# Fitting a helical minibinder to a BclB-related protein

How does a binder grip a surface made mostly of threonine, serine and aliphatic side chains? This site on an exosporium glycoprotein BclB-related protein from Bacillales offers no charged partners for salt bridges. Hydroxyls and backbone groups lie among small greasy patches, so covering a patch can also strip water from a polar neighbor.

The target sequence is: GVTGATGVTGATGIAIGGAMIPYASGTTITVTTILGGLVGTNGLIGFGNSVSGVSIVGGTIDLTGASGTLLNFAFSVPRDGTLTAIAAYFSTTLGLSLLGTTVTITAQLYRSTTPNNIFSPVPGASVNLTLSGTIAIGTTINGITQNLNIPVTSQNRLLMVYSATATGLSLVNTITGYASAGITIA

We start from a minibinder of 67 residues, with two helices joined by a loop: DELEELIRRHDRETVAIIERMLDDLDRDEDGDYAEYRRIMRRFIRDIEALSLRFLREEREVLRRQAQ

Co-folded model of the target and the binder:
């Protein structure tokens, strides 16, 4: 027979594979690299909305920023769970030359645990997407990180952040395009 | 060489456009989304113009080096 406690943990209203939470930029975002190929400004994506020109200060993102365009589009976690996967996609809308240059776009999940409007990166919850060479309009890249085992708790807030770094000849870059991502919380 | 100098010039011009965009965003203290969109449209327009010019110049440099 089924033990009572086992059935509750195994049969709880969680779908096989967990819940999937979508993120989409809606409009384009722009991520930049600056001196030395380091991250310049970031793009945040939500649920059909986004914002660019965001800087990370001291390793965190504060959604109460002075621009007033930093919307509270982080996902609020309604129950305890486990982050198991993150997928990311980017499609360019401007052509550019990355001859002799590699740009790495990173989709990184950020979290507020208090919760409040201040977000810190969730280590390991990221996807790297690379671009090099001559980039035509509509170039696409995608990736996925699976088999994560990162606890999340009820009332955590989860924010999807795109950034870029560069190596090679051109160390100051702007990459503009549409972004989307998904996460699985089991 | 000529390609490296072109890339360095392009980098300087790109930084200038990025800094202008960030300055514009800082001045938008009211946080008006319509103003944010106007700032970003100008930024994207300026970056696109720069990218097209750079692609033409890069192609010309590469063509001369292949002669």
């Amino acid at each position: 027979g089924v033990t009572g406690a086992t059935g509750v943990t195994g049969a709880t209203g969680i779908a096989i594979g967990g819940a999937m939470i979508p993120y989409a930029s809606g409009t384009t975002i722009t991520v930049t690299t600056i001196l030395g190929g380091l991250v310049g400004t970031n793009g945040l994506i939500g649920f059909g909305n986004s914002v660019s020109g965001v800087s990370i200060v001291g390793g965190t993102i504060d959604l109460t920023g002075a621009s007033g365009t930093l919307l509270n589009f982080a996902f609020s976690v309604p129950r305890d769970g486990t982050l198991t996967a993150i997928a990311a996609y980017f499609s360019t809308t401007l052509g550019l030359s990355l001859l002799g240059t590699t740009v790495t776009i990173t989709a990184q999940l950020y979290r507020s645990t208090t919760p409040n409007n201040i977000f810190s990166p969730v280590p390991g919850a990221s996807v790297n997407l690379t671009l090099s060479g001559t980039i035509a309009i509509g170039t696409t890249i995608n990736g996925i990180t699976q088999n994560l085992n990162i606890p999340v708790t009820s009332q955590n807030r989860l924010l999807m952040v795109y950034s870029a770094t560069a190596t090679g000849l051109s160390l100051v870059n702007t990459i503009t395009g549409y972004a989307s991502a998904g996460i699985t919380i089991a | 060489d000529e390609l490296e100098e072109l890339i360095r010039r392009h980098d300087r011009e790109t930084v200038a456009i990025i800094e202008r965009m960030l300055d514009d965003l800082d001045r938008d203290e009211d946080g008006d989304y319509a103003e944010y969109r106007r700032i970003m449209r100008r930024f994207i327009r300026d970056i696109e113009a720069l990218s097209l010019r750079f692609l033409r110049e890069e192609r010309e440099v590469l063509r001369r080096q292949a002669q």

All structures and outcomes here are computed predictions, and real binding may differ. Each variant is made from the best design so far, the baseline, and compared with it. Substitutions are always in the binder.

## 1. T14E + E48K

Thr14, on the first helix, rests against the target's Val172, while Glu48, on the second, lies against its Leu94. The calculation favors the pair, which becomes our baseline.

Glu14 keeps Val172, reaches the target's Asn173, and hydrogen-bonds to both the backbone and side chain of its Thr174. Lys48 still meets Leu94. The longer reach of glutamate plausibly helps, although we cannot separate the two substitutions.

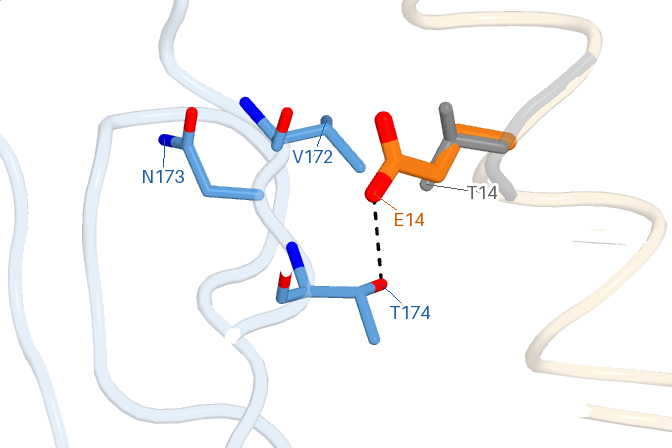
T14E beside target Val172, Asn173 and Thr174, with the old side chain gray, the new one orange and target residues blue. In every panel, a dashed line is a polar contact in that particular model; the discussion ignores those that don't recur across predictions.

## 2. F43R

Phe43, on the second helix, covers the target's Thr30 and Thr174. Arginine here is strongly disfavored, and we keep phenylalanine.

Arg43 finds no lasting partner. Threonines offer methyl groups as well as hydroxyls, and these probably suit an aromatic ring better than a flexible, charged side chain.

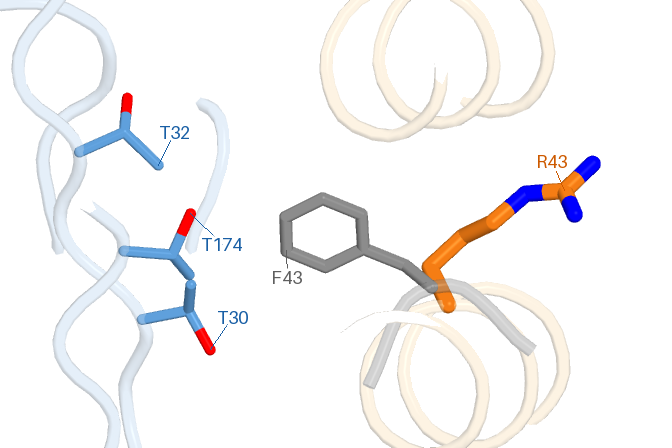
F43R with target Thr30, Thr32 and Thr174.

## 3. I18S + L55Y

Ile18, on the first helix, touches target Thr32, and Leu55, on the second, touches target Ser97. This variant falls far behind the baseline and is set aside.

The binder can no longer be placed reliably, so we cannot read new contacts. Serine may remove useful nonpolar bulk, tyrosine may crowd the target's loop, or both.

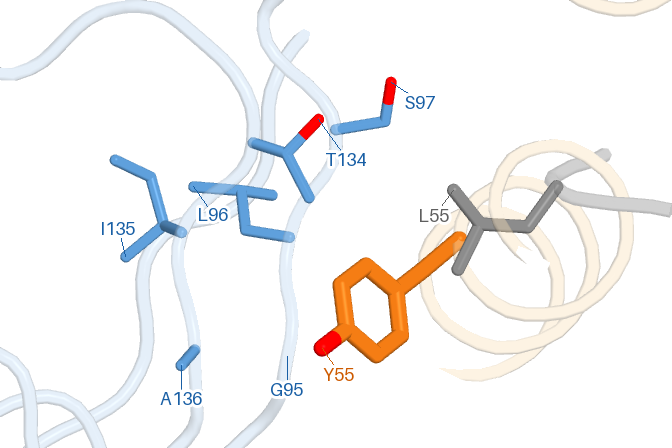
L55Y with target residues including Gly95, Leu96 and Ser97.

## 4. L25I + Y33D

Leu25, late in the first helix, grazes target Ser52 and Gly53. Tyr33, early in the second, has no consistent partner in this baseline. The calculation disfavors the combination, so neither substitution stays.

Ile25 grazes the same residues, Asp33 brushes target Thr69, and binder Leu3 gains target Leu99. These contacts do not explain the setback, though both new residues generally suit helices less well than those they replace.

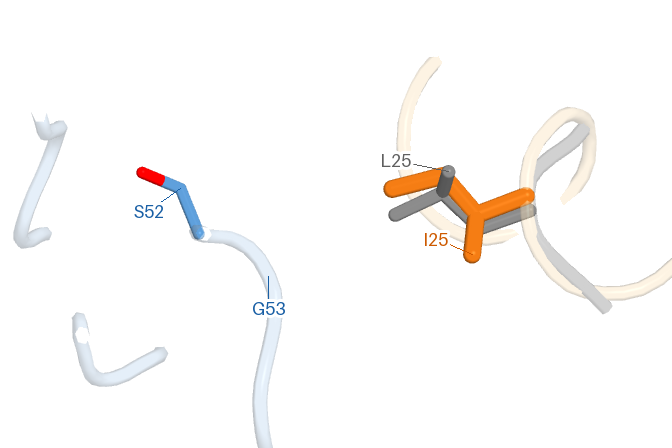
L25I beside target Ser52 and Gly53.

## 5. I7E

Near the start of the first helix, Ile7 leans on the target's Leu169. Glutamate is disfavored, and the baseline stands.

Glu7 contacts target Ser170 and hydrogen-bonds to it, but gives up Leu169. Apparently the new bond does not repay the loss of a hydrophobic contact.

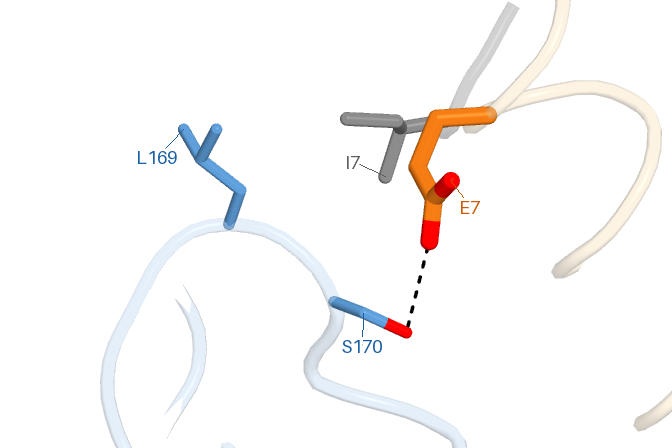
I7E with target Leu169 and Ser170.

## 6. I7N + F43T

Here we replace both Ile7, next to target Leu169, and Phe43, over target Thr30 and Thr174. The result is heavily disfavored and is dropped.

Asn7 still reaches Leu169, whereas Thr43 makes no sustained contact. Given the result with arginine, losing the ring is the likelier cause, but asparagine may share the blame.

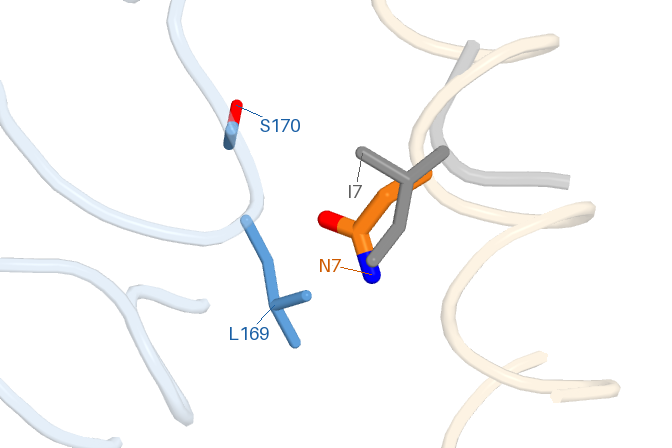
I7N beside target Leu169 and Ser170.

## 7. L25M + Y33F

We return to Leu25, lightly touching target Ser52 and Gly53, and Tyr33, still without a regular partner. The calculation has no real preference, so we retain the baseline.

Met25 skims Ser52, and Phe33 remains unengaged. These conservative substitutions probably matter little because both positions contribute little in this pose.

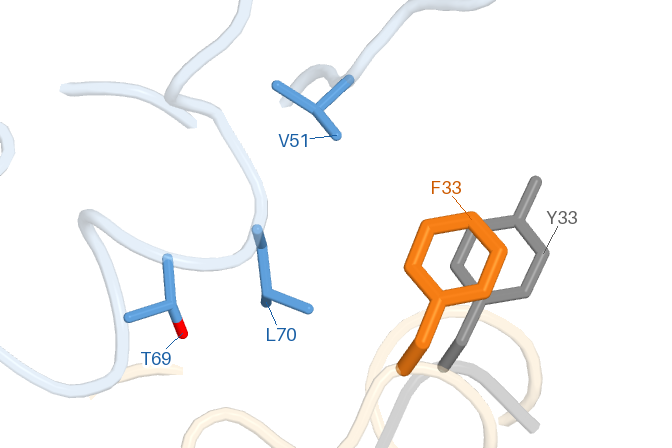
Y33F with target Val51, Thr69 and Leu70.

## 8. D28N

Asp28 sits in the binder's connecting loop and makes no persistent contact with the target. Its neutral counterpart, asparagine, is favored and joins the baseline.

Asn28 only brushes target Ala66. Elsewhere, however, binder Tyr33 and Tyr36 both gain target Leu70, and binder Glu58 gains target Leu99. Removing the charge may let the helices settle differently, which would make the benefit indirect.

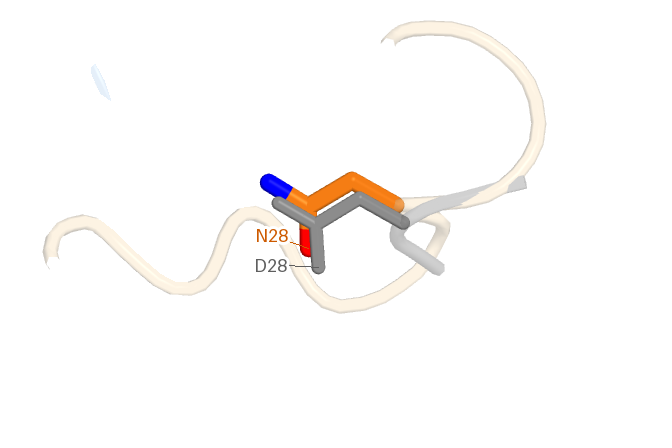
D28N, with no target residue near enough to be drawn.

## 9. L25S + Y36S

Leu25 now rests on target Gly53. Tyr36, on the second helix, lies against target Val51 and Leu70 and hydrogen-bonds to the backbone of target Ser52. The double serine variant is disfavored by a wide margin and goes no further.

No dependable binding arrangement emerges. Serine is probably too small to replace this packing, though we cannot apportion the loss between the positions.

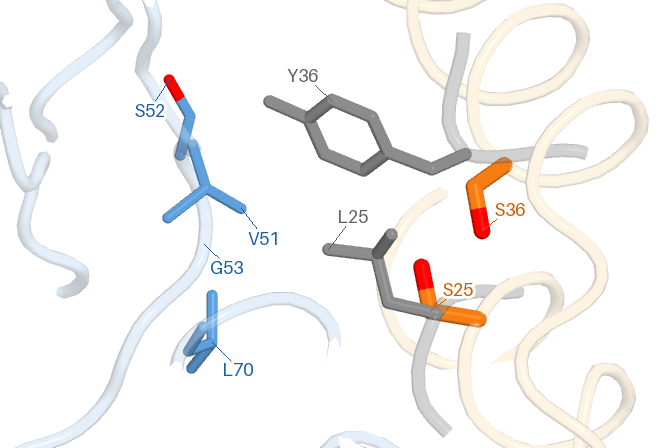
L25S + Y36S with target Val51, Ser52, Gly53 and Leu70.

## 10. I44L + I47L

In the middle of the second helix, Ile44 meets target Thr176 and Ile47 meets target Thr174. The calculation strongly disfavors the two leucines, so both isoleucines remain.

The binder's placement becomes uncertain, leaving no contacts to interpret. Leucine has the same atoms as isoleucine but branches farther from the backbone, which suggests that shape matters for at least one position.

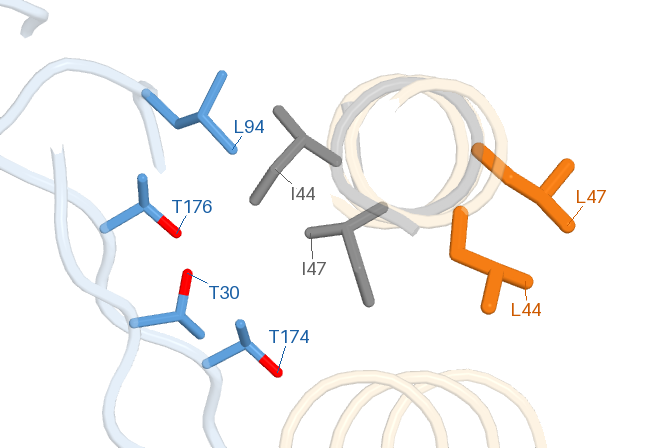
I44L + I47L, overlaid on the baseline pose, with target Thr30, Leu94, Thr174 and Thr176.

## 11. E19M + Y36N

Glu19, on the first helix, has no stable target contact, while Tyr36 engages target Val51, Ser52 and Leu70. This pair is sharply disfavored, and we discard it.

Met19 grazes target Ile34. Asn36 preserves the backbone hydrogen bond to Ser52 but loses both hydrophobic partners. Binder Tyr33 trades Leu70 for Val51 and a bond to the target's Ser50 backbone. The backbone of binder Asp30 bonds to target Ser67, and binder Leu22 loses target Thr41. The extra hydrogen bonds seemingly cannot replace the lost packing, although Met19 may also contribute to the decline.

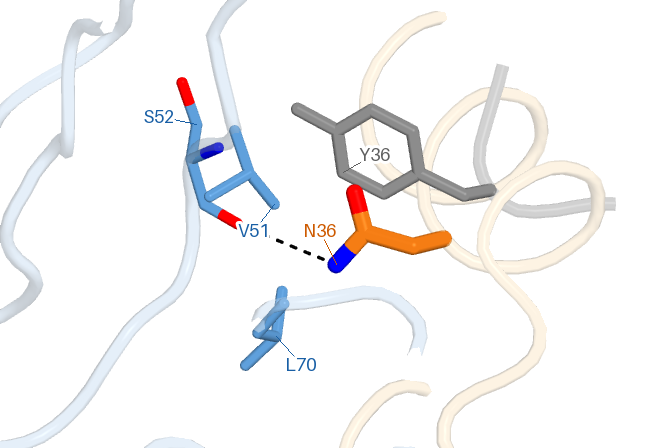
Y36N with target Val51, Ser52 and Leu70.

## 12. E29R

Glu29, in the binder's loop, just reaches target Ala66. Reversing its charge is disfavored, so glutamate stays.

Arg29 holds no regular contact, and binder Tyr36 loses target Leu70. Again, a loop substitution may be acting through the neighboring helix.

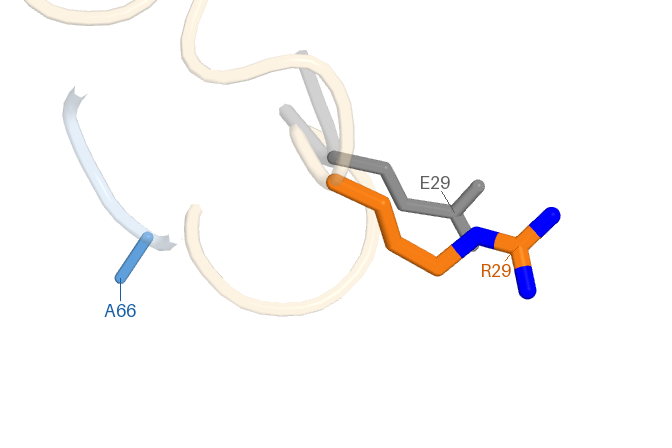
E29R with target Ala66.

## 13. E29V + S51H

Glu29 lightly touches target Ala66, and Ser51, on the second helix, hydrogen-bonds to the backbone of target Gly95. The variant comes out about level with the baseline and is not adopted.

Val29 leaves Ala66, while His51 exchanges the hydrogen bond for contacts with target Leu96 and Thr174. That may be an even trade, or the two substitutions may offset each other.

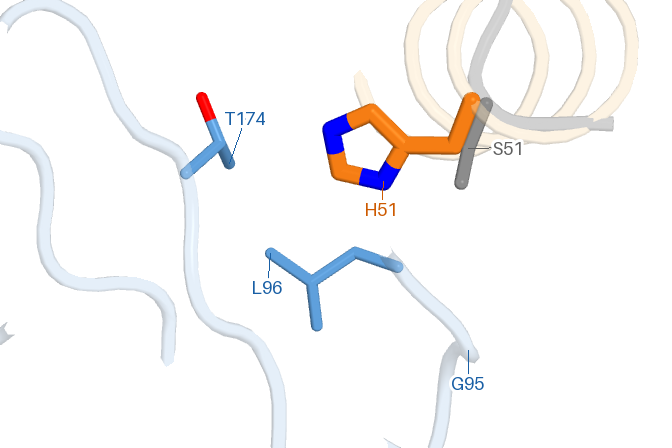
S51H with target Gly95, Leu96 and Thr174.

## 14. V15L

Val15, on the first helix, sits against target Val172. Leucine is neither favored nor disfavored, and the baseline is unchanged.

Leu15 keeps Val172 and extends to target Ile34 and Leu35. The contacts alone do not explain why this broader hydrophobic reach brings no gain.

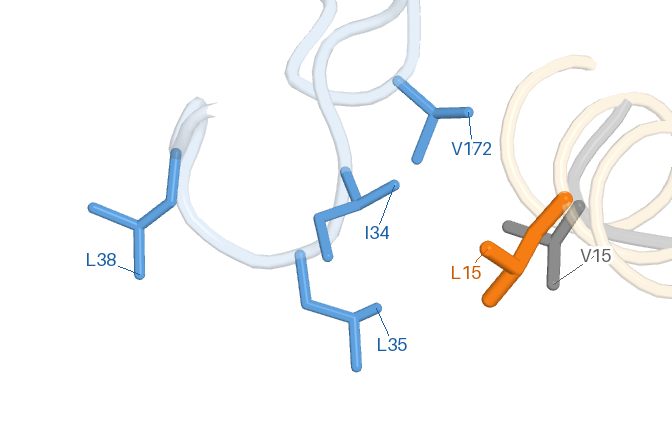
V15L with target Ile34, Leu35, Leu38 and Val172.

## 15. V15L + L55M

Val15, against target Val172, now changes together with Leu55, against target Ser97. This combination is favored by the calculation, and both substitutions are carried forward.

Leu15 contacts target Ile34, Met55 lies along target Gly95 and Leu96, and binder Ile44 loses target Thr176. Flexible, unbranched methionine may follow that loop more comfortably. Since V15L alone is neutral, the gain appears to need Met55, either by itself or in cooperation with Leu15.

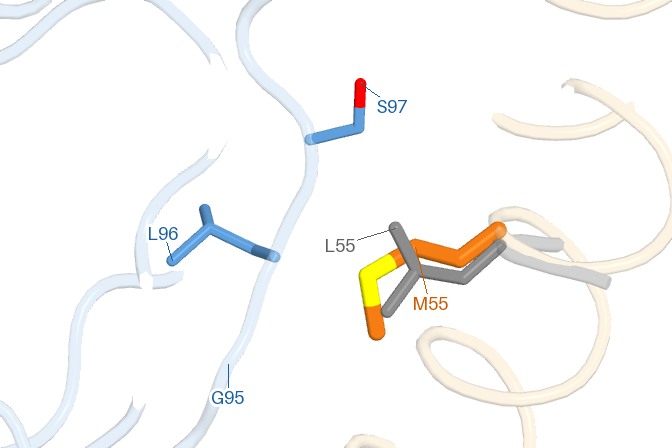
L55M with target Gly95, Leu96 and Ser97.

## What this target asks of a binder

The best design overall carries T14E + V15L + D28N + E48K + L55M. It is strongly favored over the starting design, and its interface is predicted with confidence.

Its sequence is: DELEELIRRHDREELAIIERMLDDLDRNEDGDYAEYRRIMRRFIRDIKALSLRFMREEREVLRRQAQ

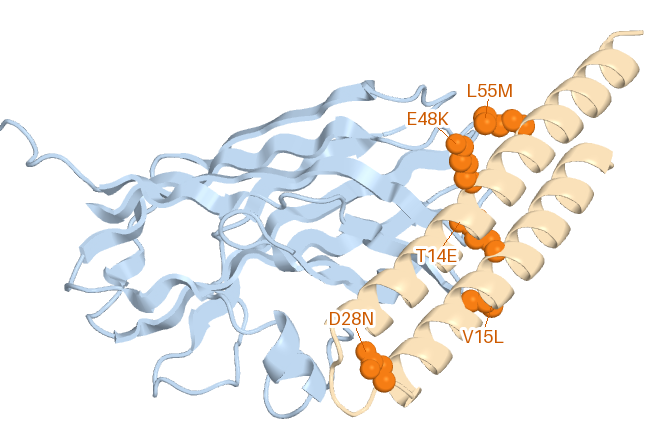
The whole final complex, with the target pale blue, the binder pale orange and side chains that differ from the start as orange spheres.

The predictions favor a nonpolar face shaped to the target's threonine-rich strands. On the binder, that means aromatic Phe43 over Thr30 and Thr174, Ile47 beside Thr174, Ile18 on Thr32, and Ile44 by the adjacent Leu94. Binder Tyr36 supplies both a ring for Val51 and Leu70 and a hydrogen bond to the Ser52 backbone. Of these positions, only 43 is tested alone.

Around that center, the favored binder places hydrophobic Ile7, Leu15 and Met55 against the target's Leu169, Ile34 and Leu96, respectively. Its polar Asp11, Glu14, Ser51 and Glu58 hydrogen-bond to target hydroxyls or backbone groups, and its loop does better with neutral asparagine than aspartate at position 28.

The predictions argue against glutamate at 7, arginine at 29 or 43, and combinations that shrink large interface residues to small polar ones. Even exchanging both central isoleucines for leucine is costly. They favor adding hydrogen bonds where the existing nonpolar fit is preserved.